Shaping an antibody to a bacterial NusB/RsmB/TIM44 domain-containing protein

The antibody covers a mostly helical surface of this bacterial NusB/RsmB/TIM44 domain-containing protein, where leucines and tyrosines lie among charged and polar side chains. All structures and binding outcomes here are predicted by computer, and none comes from an experiment.

Target sequence: MLPIKKFKDALLEMYEAEARGEMKILMNSENELIKTFLENREKIDKLISETLGRKLDSIIPIEKCIIRISLSALILGEKLEDVIRSTKRLSQLYCSTNSHKFLIASILKIKEKIENP

Starting antibody variable domains: VH: EVQLQESGPSLVKPSQTLSLTCSVTGDSGNNAAWSWIRKFPGNKLEYMGYIYSPEDTEYHPSLKSRISITRDTSKNQHYLQLSSVTTEDTATYYCANHPLQYWGEGTLVTVSA VL: DIVLTQSPATLSVTPGDSVSLSCRASQSVSFLLHWYQQKSHESPRLLIKYVSTLESGIPSRFSGSGSGTDFTLSINSVETEDFGMYFCQQMRSEPFTFGGGTKLEIK

This is the structural model for those sequences.
Amino acid sequence: MLPIKKFKDALLEMYEAEARGEMKILMNSENELIKTFLENREKIDKLISETLGRKLDSIIPIEKCIIRISLSALILGEKLEDVIRSTKRLSQLYCSTNSHKFLIASILKIKEKIENP
Amino acid sequence: EVQLQESGPSLVKPSQTLSLTCSVTGDSGNNAAWSWIRKFPGNKLEYMGYIYSPEDTEYHPSLKSRISITRDTSKNQHYLQLSSVTTEDTATYYCANHPLQYWGEGTLVTVSA
Amino acid sequence: DIVLTQSPATLSVTPGDSVSLSCRASQSVSFLLHWYQQKSHESPRLLIKYVSTLESGIPSRFSGSGSGTDFTLSINSVETEDFGMYFCQQMRSEPFTFGGGTKLEIK
Repeated sequence: MLPIKKFKDALLEMYEAEARGEMKILMNSENELIKTFLENREKIDKLISETLGRKLDSIIPIEKCIIRISLSALILGEKLEDVIRSTKRLSQLYCSTNSHKFLIASILKIKEKIENP
Repeated sequence: EVQLQESGPSLVKPSQTLSLTCSVTGDSGNNAAWSWIRKFPGNKLEYMGYIYSPEDTEYHPSLKSRISITRDTSKNQHYLQLSSVTTEDTATYYCANHPLQYWGEGTLVTVSA
Repeated sequence: DIVLTQSPATLSVTPGDSVSLSCRASQSVSFLLHWYQQKSHESPRLLIKYVSTLESGIPSRFSGSGSGTDFTLSINSVETEDFGMYFCQQMRSEPFTFGGGTKLEIK
């Protein structure tokens, strides 16, 4: 199970890159969640937009980054239960009170699509 | 809508433990992170620490040896304990959610002999 | 600890003036910077989150800008209800810290 610090660090790196419009700065990251995202960026972002039925840039940036990081953790082989727990923790630290409901539903919906194509 | 209210003593003697309660109403706020902040005379704000799920805490390093933040989710309350207080701990104490969207009304605690 | 330095310490203005309040960080806080207003005998109130995102219910005359180490809170056409203290706060690195505040007062 990846520690919450790994998730926090990845989120803050990705959010900064998103906010600056400079996703290339992530290429120097040593965080395995960031590396996994970059290796799977097109797949992850497509899954998000298709499953949620909305454009990627219509999603609140901090929430988008959390979904990306959580999906990257699933790709790394983390258990769904552990990813959901970490997603709740990130939401508690960085998001509005009810964001966790959206985030968890999104991750569950995307995982279901991967498993039942 | 979330509402927060601090309660506890307004006067504490040096060397004693300051204990405050934050009561949360207006929603199921159980999935929130809960913070304690204090405002010193002279308008200086200090972020004392926070607690989030399950019972993880992060404390200001200068307070780490004296502070405890805990919660009781069944009562929708969270608590601040600050031990070995001095007059320098005189401040208005606030509880808040994270990222400090909702704040309590604040309670002035005076530490005096 | 990341030190947030706010300037000016006091800003005296007439209602209708437009003003800018500065917050400078001792090291980069990325975009994890928030602004609060505190009026006399009230609790702090979140105005702007993530540098520039206006909190729900806050008038559009408030805006925020900046990145990294230099941030600005702007008030276009100050109203009498805007007088009070303004604080910036970073949540990039623990311990989370606040600026020393800017007092906005009537001239």

HC and LC mark the antibody's heavy and light chains, each numbered sequentially, and residues without either label belong to the target. Each mutant is built on and compared with the working design, the best found so far.

Problem: HC Tyr50 rests against Leu93, and HC Asp56 forms a salt bridge with Arg89. Tell me what HC Y50N/D56G does to affinity for the target.

Solution: It lowers predicted affinity sharply, and no reliable bound structure emerges. Removing a ring and a charge together may leave CDR-H2 too little to grip with.

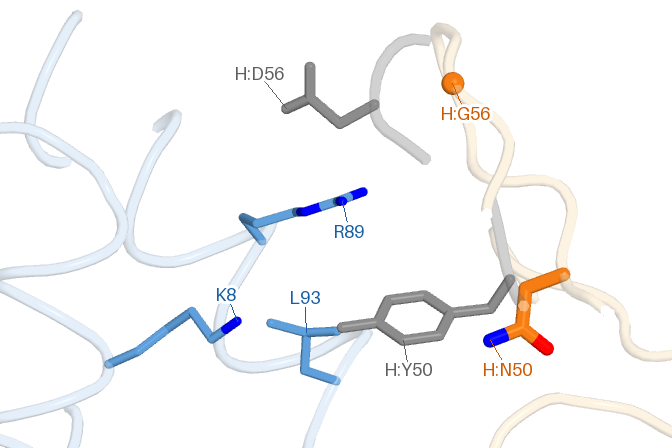
HC Y50N/D56G near Lys8, Arg89 and Leu93, with old side chains gray, new ones orange and target residues blue. The close-ups each come from a single predicted structure, whose polar contacts are dashed; the text follows the consensus of the predictions, so the two can differ.

Problem: HC Ala32 grazes Gln92, and LC Met91 grazes Tyr94. Is the interaction likely to be reinforced by HC A32N/LC M91L?

Solution: No, it is likely to be badly undermined. The antibody cannot be placed with confidence, and the loss of such faint contacts does not explain why.

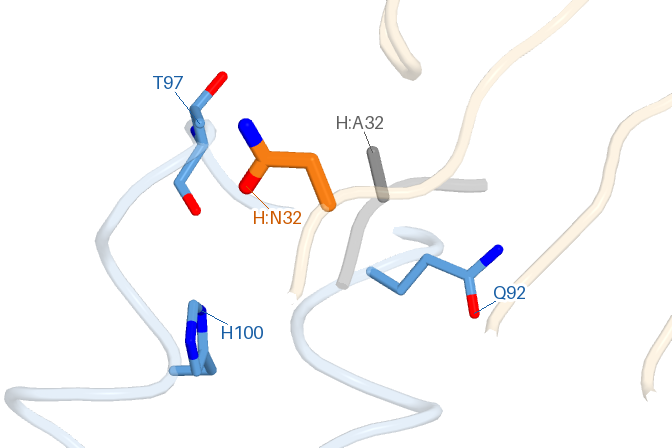
HC A32N with Gln92, Thr97 and His100.

Problem: HC Asn30 has no lasting target contact, while HC Tyr50 lies against Leu93. Does HC N30H/Y50F sacrifice binding strength?

Solution: Yes, much of the predicted strength is sacrificed, and the binding arrangement becomes uncertain. Phenylalanine keeps the ring, so the missing hydroxyl or the new histidine could be responsible.

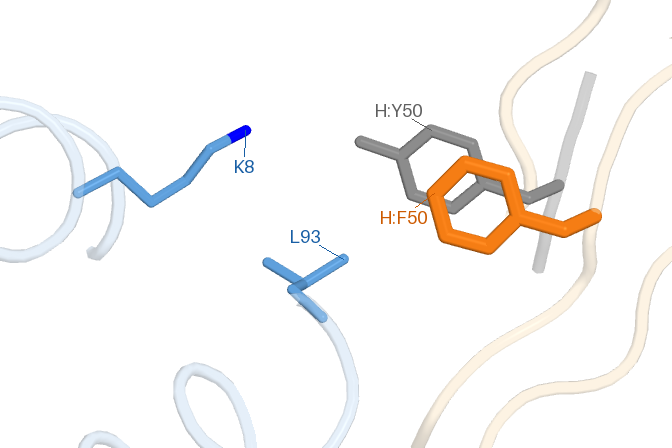
HC Y50F with Lys8 and Leu93.

Problem: HC Tyr50 and HC Tyr52 both meet Leu93, and the latter also meets Arg89. Tell me what HC Y50N/Y52R does to affinity.

Solution: Predicted affinity falls steeply, with no dependable model of the complex. Leu93 loses two aromatic partners, and a positive charge near Arg89 may add repulsion.

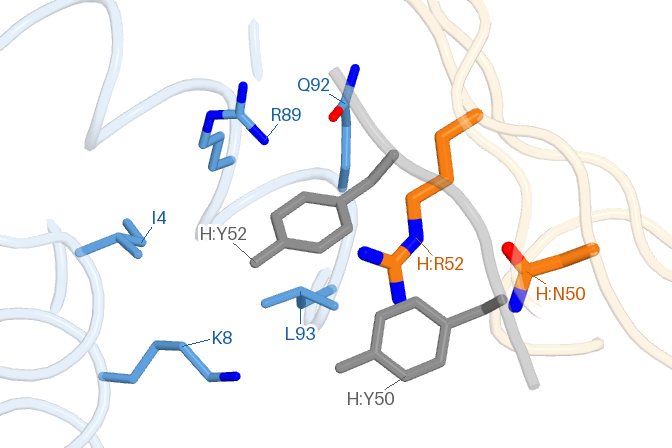
HC Y50N/Y52R with Ile4, Lys8, Arg89, Gln92 and Leu93.

Problem: LC Leu32, in CDR-L1, contacts Leu12. Is the interaction likely to be reinforced by LC L32F?

Solution: Yes, it is likely to be greatly reinforced. The phenylalanine reaches Tyr15 and Tyr94 as well as Leu12, probably filling this hydrophobic patch more fully. LC Phe31 gains contact with Glu16, while HC Asn31 loses a backbone hydrogen bond to Gln92. This mutant becomes the working design.

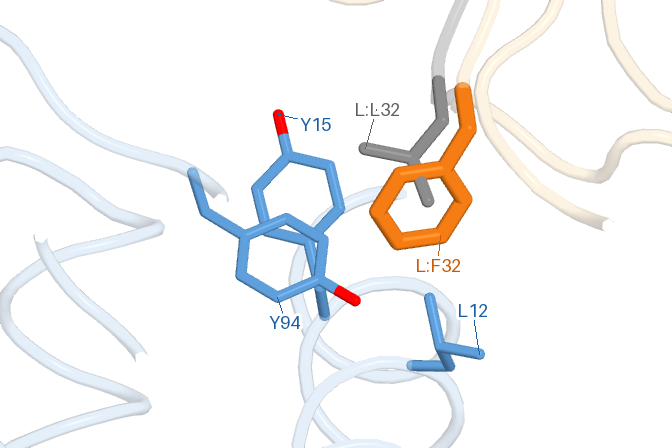
LC L32F with Leu12, Tyr15 and Tyr94.

Problem: HC Ala32 skims Gln92, and LC Phe96 has no steady partner on the target. Does HC A32N/LC F96W sacrifice binding strength?

Solution: No, predicted strength is about preserved. The asparagine still only skims Gln92 and the tryptophan just reaches Leu93, apparently adding little. Neither is kept.

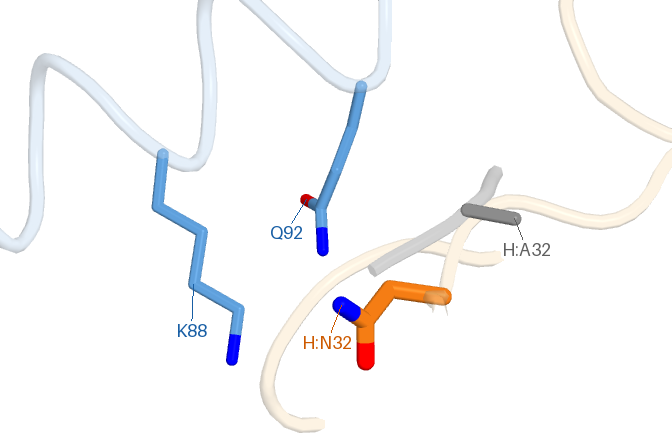
HC A32N with Lys88 and Gln92.

Problem: HC Tyr52 lies against Arg89 and Leu93. HC His98, in CDR-H3, touches Leu93 and hydrogen-bonds to its backbone. Tell me what HC Y52T/H98G does to affinity.

Solution: It raises predicted affinity, and both replacements enter the working design. Threonine retains Leu93, while glycine only brushes Gln92 and Leu93. HC Tyr50 gains a hydrogen bond to Lys8, HC Pro54 meets Arg85, and HC Asn31 recovers its bond to Gln92. Arg89 loses its bonds with HC Ser53 and HC Asp56. Smaller side chains may let the heavy chain settle better, though neither replacement can be credited alone.

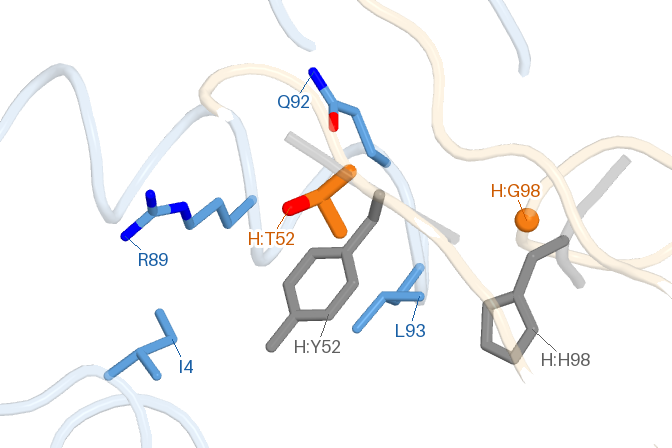
HC Y52T/H98G with Ile4, Arg89, Gln92 and Leu93.

Problem: HC Ala33 sits against Gln92, which also makes a backbone hydrogen bond with HC Ser53. Is the interaction likely to be reinforced by HC A33N/S53L?

Solution: No, it is likely to be severely undermined. Asparagine still meets Gln92, but leucine loses the bond and merely grazes Arg89. HC Pro54 and HC Glu55 lose backbone bonds to Arg89, although the HC Asp56 salt bridge returns. The added bulk probably displaces CDR-H2.

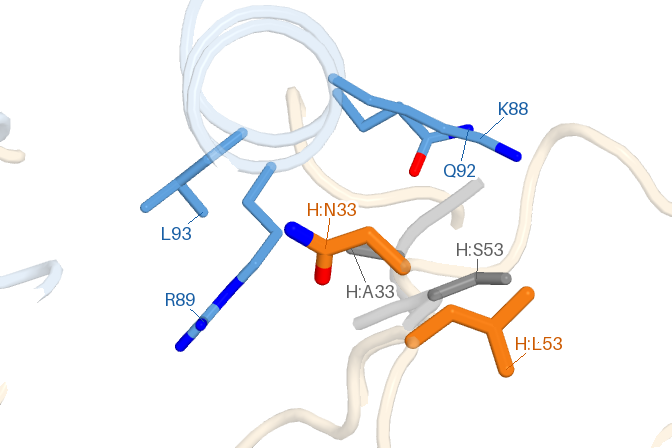
HC A33N/S53L with Lys88, Arg89, Gln92 and Leu93.

Problem: HC Asp27 lightly touches Thr97 and Asn98, while HC Tyr50 bonds to Lys8 and covers Leu93. Does HC D27P/Y50W sacrifice binding strength?

Solution: Yes, predicted strength is sacrificed. Proline makes no lasting contact, and tryptophan meets Arg89 and Leu93 without bonding to Lys8. HC Ser53 and HC Pro54 lose their backbone bonds to the target, perhaps because the larger ring shifts the loop.

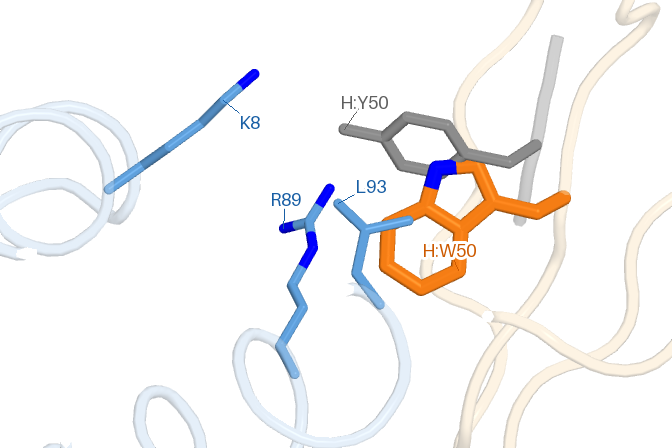
HC Y50W with Lys8, Arg89 and Leu93.

Problem: HC Gly98 brushes Gln92 and Leu93. LC Tyr50, in CDR-L2, leans on Tyr15 and Ile62 and hydrogen-bonds to the Tyr94 backbone. Tell me what HC G98I/LC Y50M does to affinity.

Solution: It greatly lowers predicted affinity. Isoleucine presses on Leu93, but methionine retains only Tyr15, and heavy-chain hydrogen bonds to Lys8 and Arg89 disappear. The lost tyrosine, crowding at HC position 98, or both may be responsible.

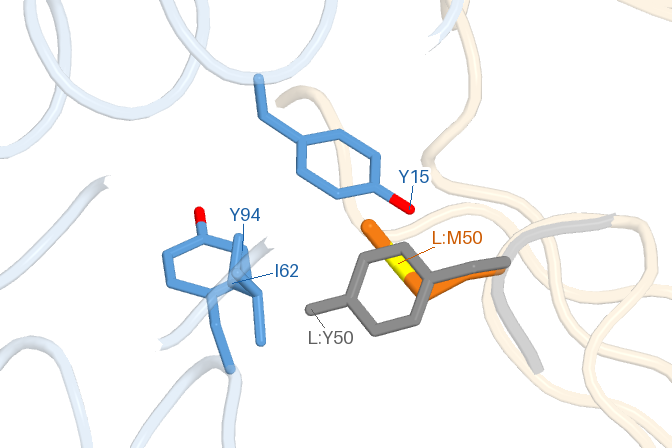
LC Y50M with Tyr15, Ile62 and Tyr94.

Problem: LC Ser30 contacts Glu16, and the framework residue LC Lys49 hydrogen-bonds to Ser96. Is the interaction likely to be reinforced by LC S30I/K49I?

Solution: No, it is likely to be heavily undermined. LC Ile30 still meets Glu16, but LC Ile49 has no steady contact and LC Phe31 lets go of Glu16. Hydrocarbon side chains probably suit these polar partners poorly.

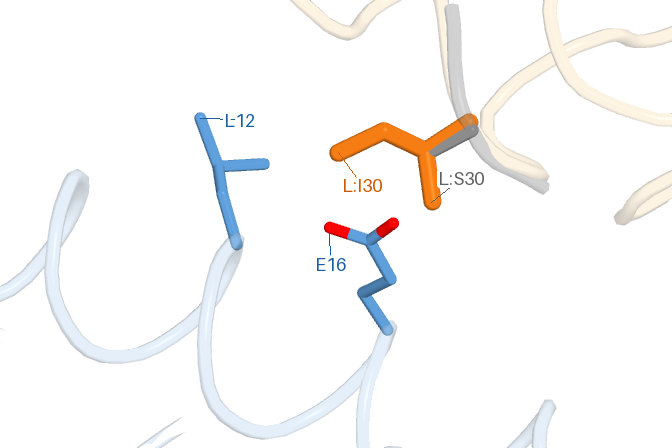
LC S30I with Leu12 and Glu16.

Problem: LC Phe96, in CDR-L3, now just reaches Tyr94. Does LC F96Y sacrifice binding strength?

Solution: No, predicted strength is essentially preserved. Tyrosine only grazes Lys8 and Tyr94, so its hydroxyl seems to find no firm partner. The working design is unchanged.

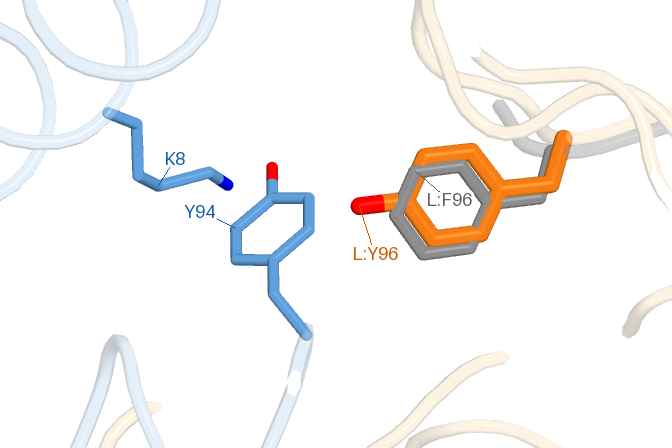
LC F96Y with Lys8 and Tyr94.

Problem: HC Tyr50 engages Lys8 and Leu93, while LC Phe32 nestles among Leu12, Tyr15 and Tyr94. Tell me what HC Y50G/LC F32I does to affinity.

Solution: Predicted affinity drops a long way. Isoleucine keeps the ring's partners, but glycine holds nothing, and the backbone bonds from CDR-H2 to Arg89 vanish. This points toward the missing tyrosine, though isoleucine may also fit less snugly.

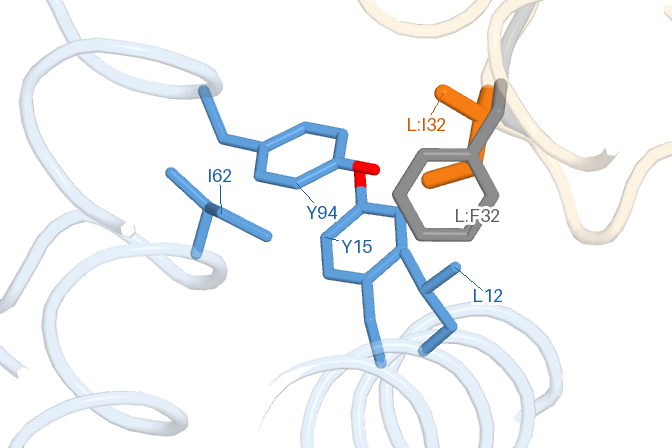
LC F32I with Leu12, Tyr15, Ile62 and Tyr94.

Problem: LC Ser30 sits against Glu16. Is the interaction likely to be reinforced by LC S30H?

Solution: No, it is likely left about as is. Histidine hydrogen-bonds to Glu16 and touches Leu12, and the HC Asp56 salt bridge returns. However, HC Tyr50 loses Lys8, and HC Pro54 loses Arg85 and its bond to Arg89. Gains and losses appear to cancel, and the serine stays.

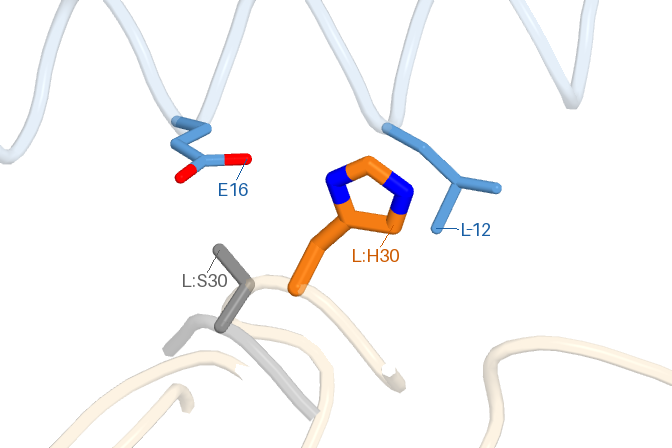
LC S30H with Leu12 and Glu16.

Problem: LC Tyr50 spans Tyr15 and Ile62 and bonds to the Tyr94 backbone. Does LC Y50V sacrifice binding strength?

Solution: Yes, a great deal of predicted strength is sacrificed. Valine scarcely reaches Tyr15, and the bonds from LC Lys49 to Ser96, HC Gln101 to Thr97 and HC Glu55 to Arg89 also go. This lone replacement suggests that the tyrosine's ring and hydroxyl, which methionine also lacks, anchor the wider interface.

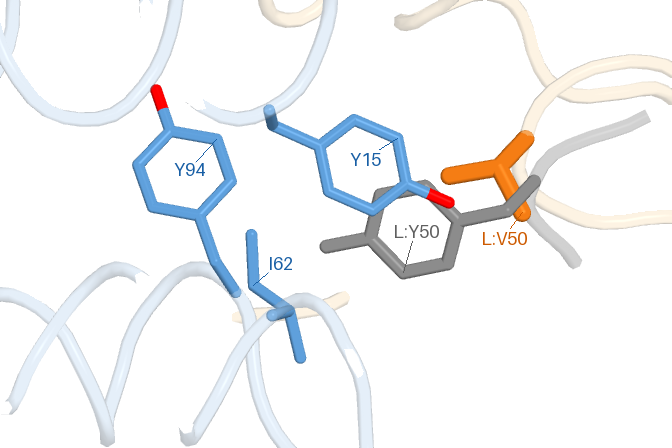
LC Y50V with Tyr15, Ile62 and Tyr94.

Problem: HC Gln101, in CDR-H3, hydrogen-bonds to Thr97, and LC Phe96 skims Tyr94. Tell me what HC Q101E/LC F96W does to affinity.

Solution: It raises predicted affinity, and both replacements join the working design. Glutamate contacts Ser96 and bonds to both the backbone and side chain of Thr97, plausibly because a carboxylate accepts hydrogen bonds well. Tryptophan now rests on Leu93. It brought no clear gain in an earlier pairing, but the background differed, so the credit remains shared.

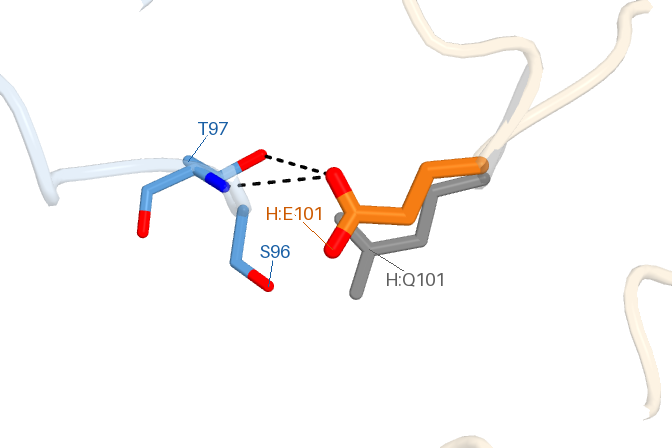
HC Q101E with Ser96 and Thr97.

Problem: HC Ala32 grazes Gln92, and HC Tyr102 grazes Thr97. Is the interaction likely to be reinforced by HC A32Q/Y102F?

Solution: No, it is likely left much as it is. Glutamine bonds to Thr97, which phenylalanine still only grazes, and HC Asn31 trades its bond to Gln92 for one to His100. These shifts seem to bring no net benefit, and neither replacement is kept.

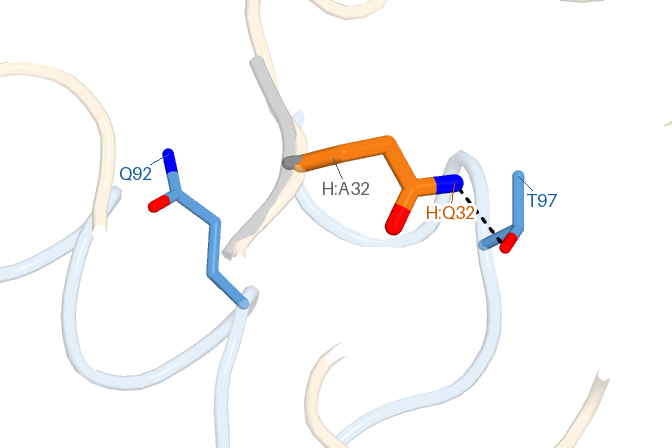
HC A32Q with Gln92 and Thr97.

Problem: LC Phe31 lies across Tyr15, Ala19 and Arg20, and LC Phe32 across Leu12 and Tyr15. Does LC F31L/F32M sacrifice binding strength?

Solution: Yes, predicted strength is sacrificed. Leucine retains only Ala19, although methionine reaches Leu12, Tyr15 and Tyr94. Flat rings probably cover this helix better than aliphatic chains do.

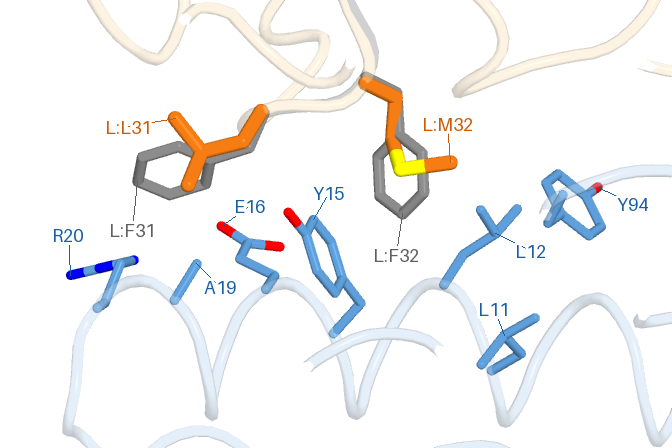
LC F31L/F32M with Leu11, Leu12, Tyr15, Glu16, Ala19, Arg20 and Tyr94.

The best design overall carries HC Y52T/H98G/Q101E and LC L32F/F96W. It has a confidently modelled interface and is predicted to bind far better than the starting antibody.

Final sequences: VH: EVQLQESGPSLVKPSQTLSLTCSVTGDSGNNAAWSWIRKFPGNKLEYMGYITSPEDTEYHPSLKSRISITRDTSKNQHYLQLSSVTTEDTATYYCANGPLEYWGEGTLVTVSA VL: DIVLTQSPATLSVTPGDSVSLSCRASQSVSFFLHWYQQKSHESPRLLIKYVSTLESGIPSRFSGSGSGTDFTLSINSVETEDFGMYFCQQMRSEPWTFGGGTKLEIK

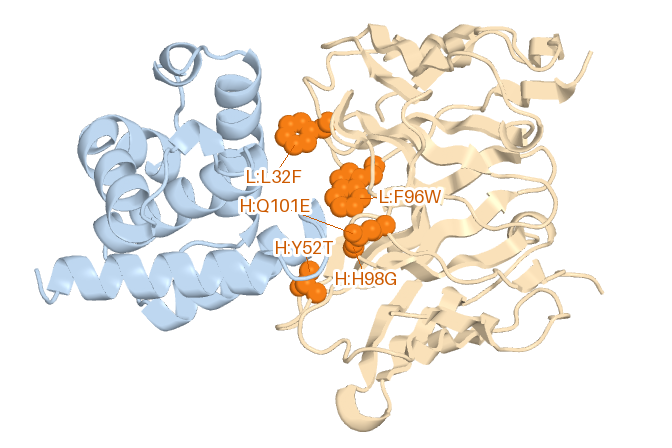
The final complex, with the target pale blue, the antibody pale orange and side chains that differ from the start as orange spheres.

On the light chain, the predictions favor aromatic cover for the patch around Leu12 and Tyr15: phenylalanine at LC positions 31 and 32, and tyrosine at LC position 50, whose hydroxyl can reach the Tyr94 backbone. LC Phe32 and LC Tyr50 have the clearest support, since each position was changed alone.

Around Gln92 and Leu93, they favor HC Tyr50 with small residues at HC positions 33, 52, 53 and 98, and accommodate LC Trp96, though this evidence comes from paired replacements. The Ser96 and Thr97 loop suits polar partners such as LC Lys49 and HC Glu101.

The predictions argue against replacing either chain's Tyr50, crowding CDR-H2, or trading polar contacts for hydrocarbon. A salt bridge to Arg89 is a poor guide by itself, since it disappears in an improved mutant and returns in several poorer ones.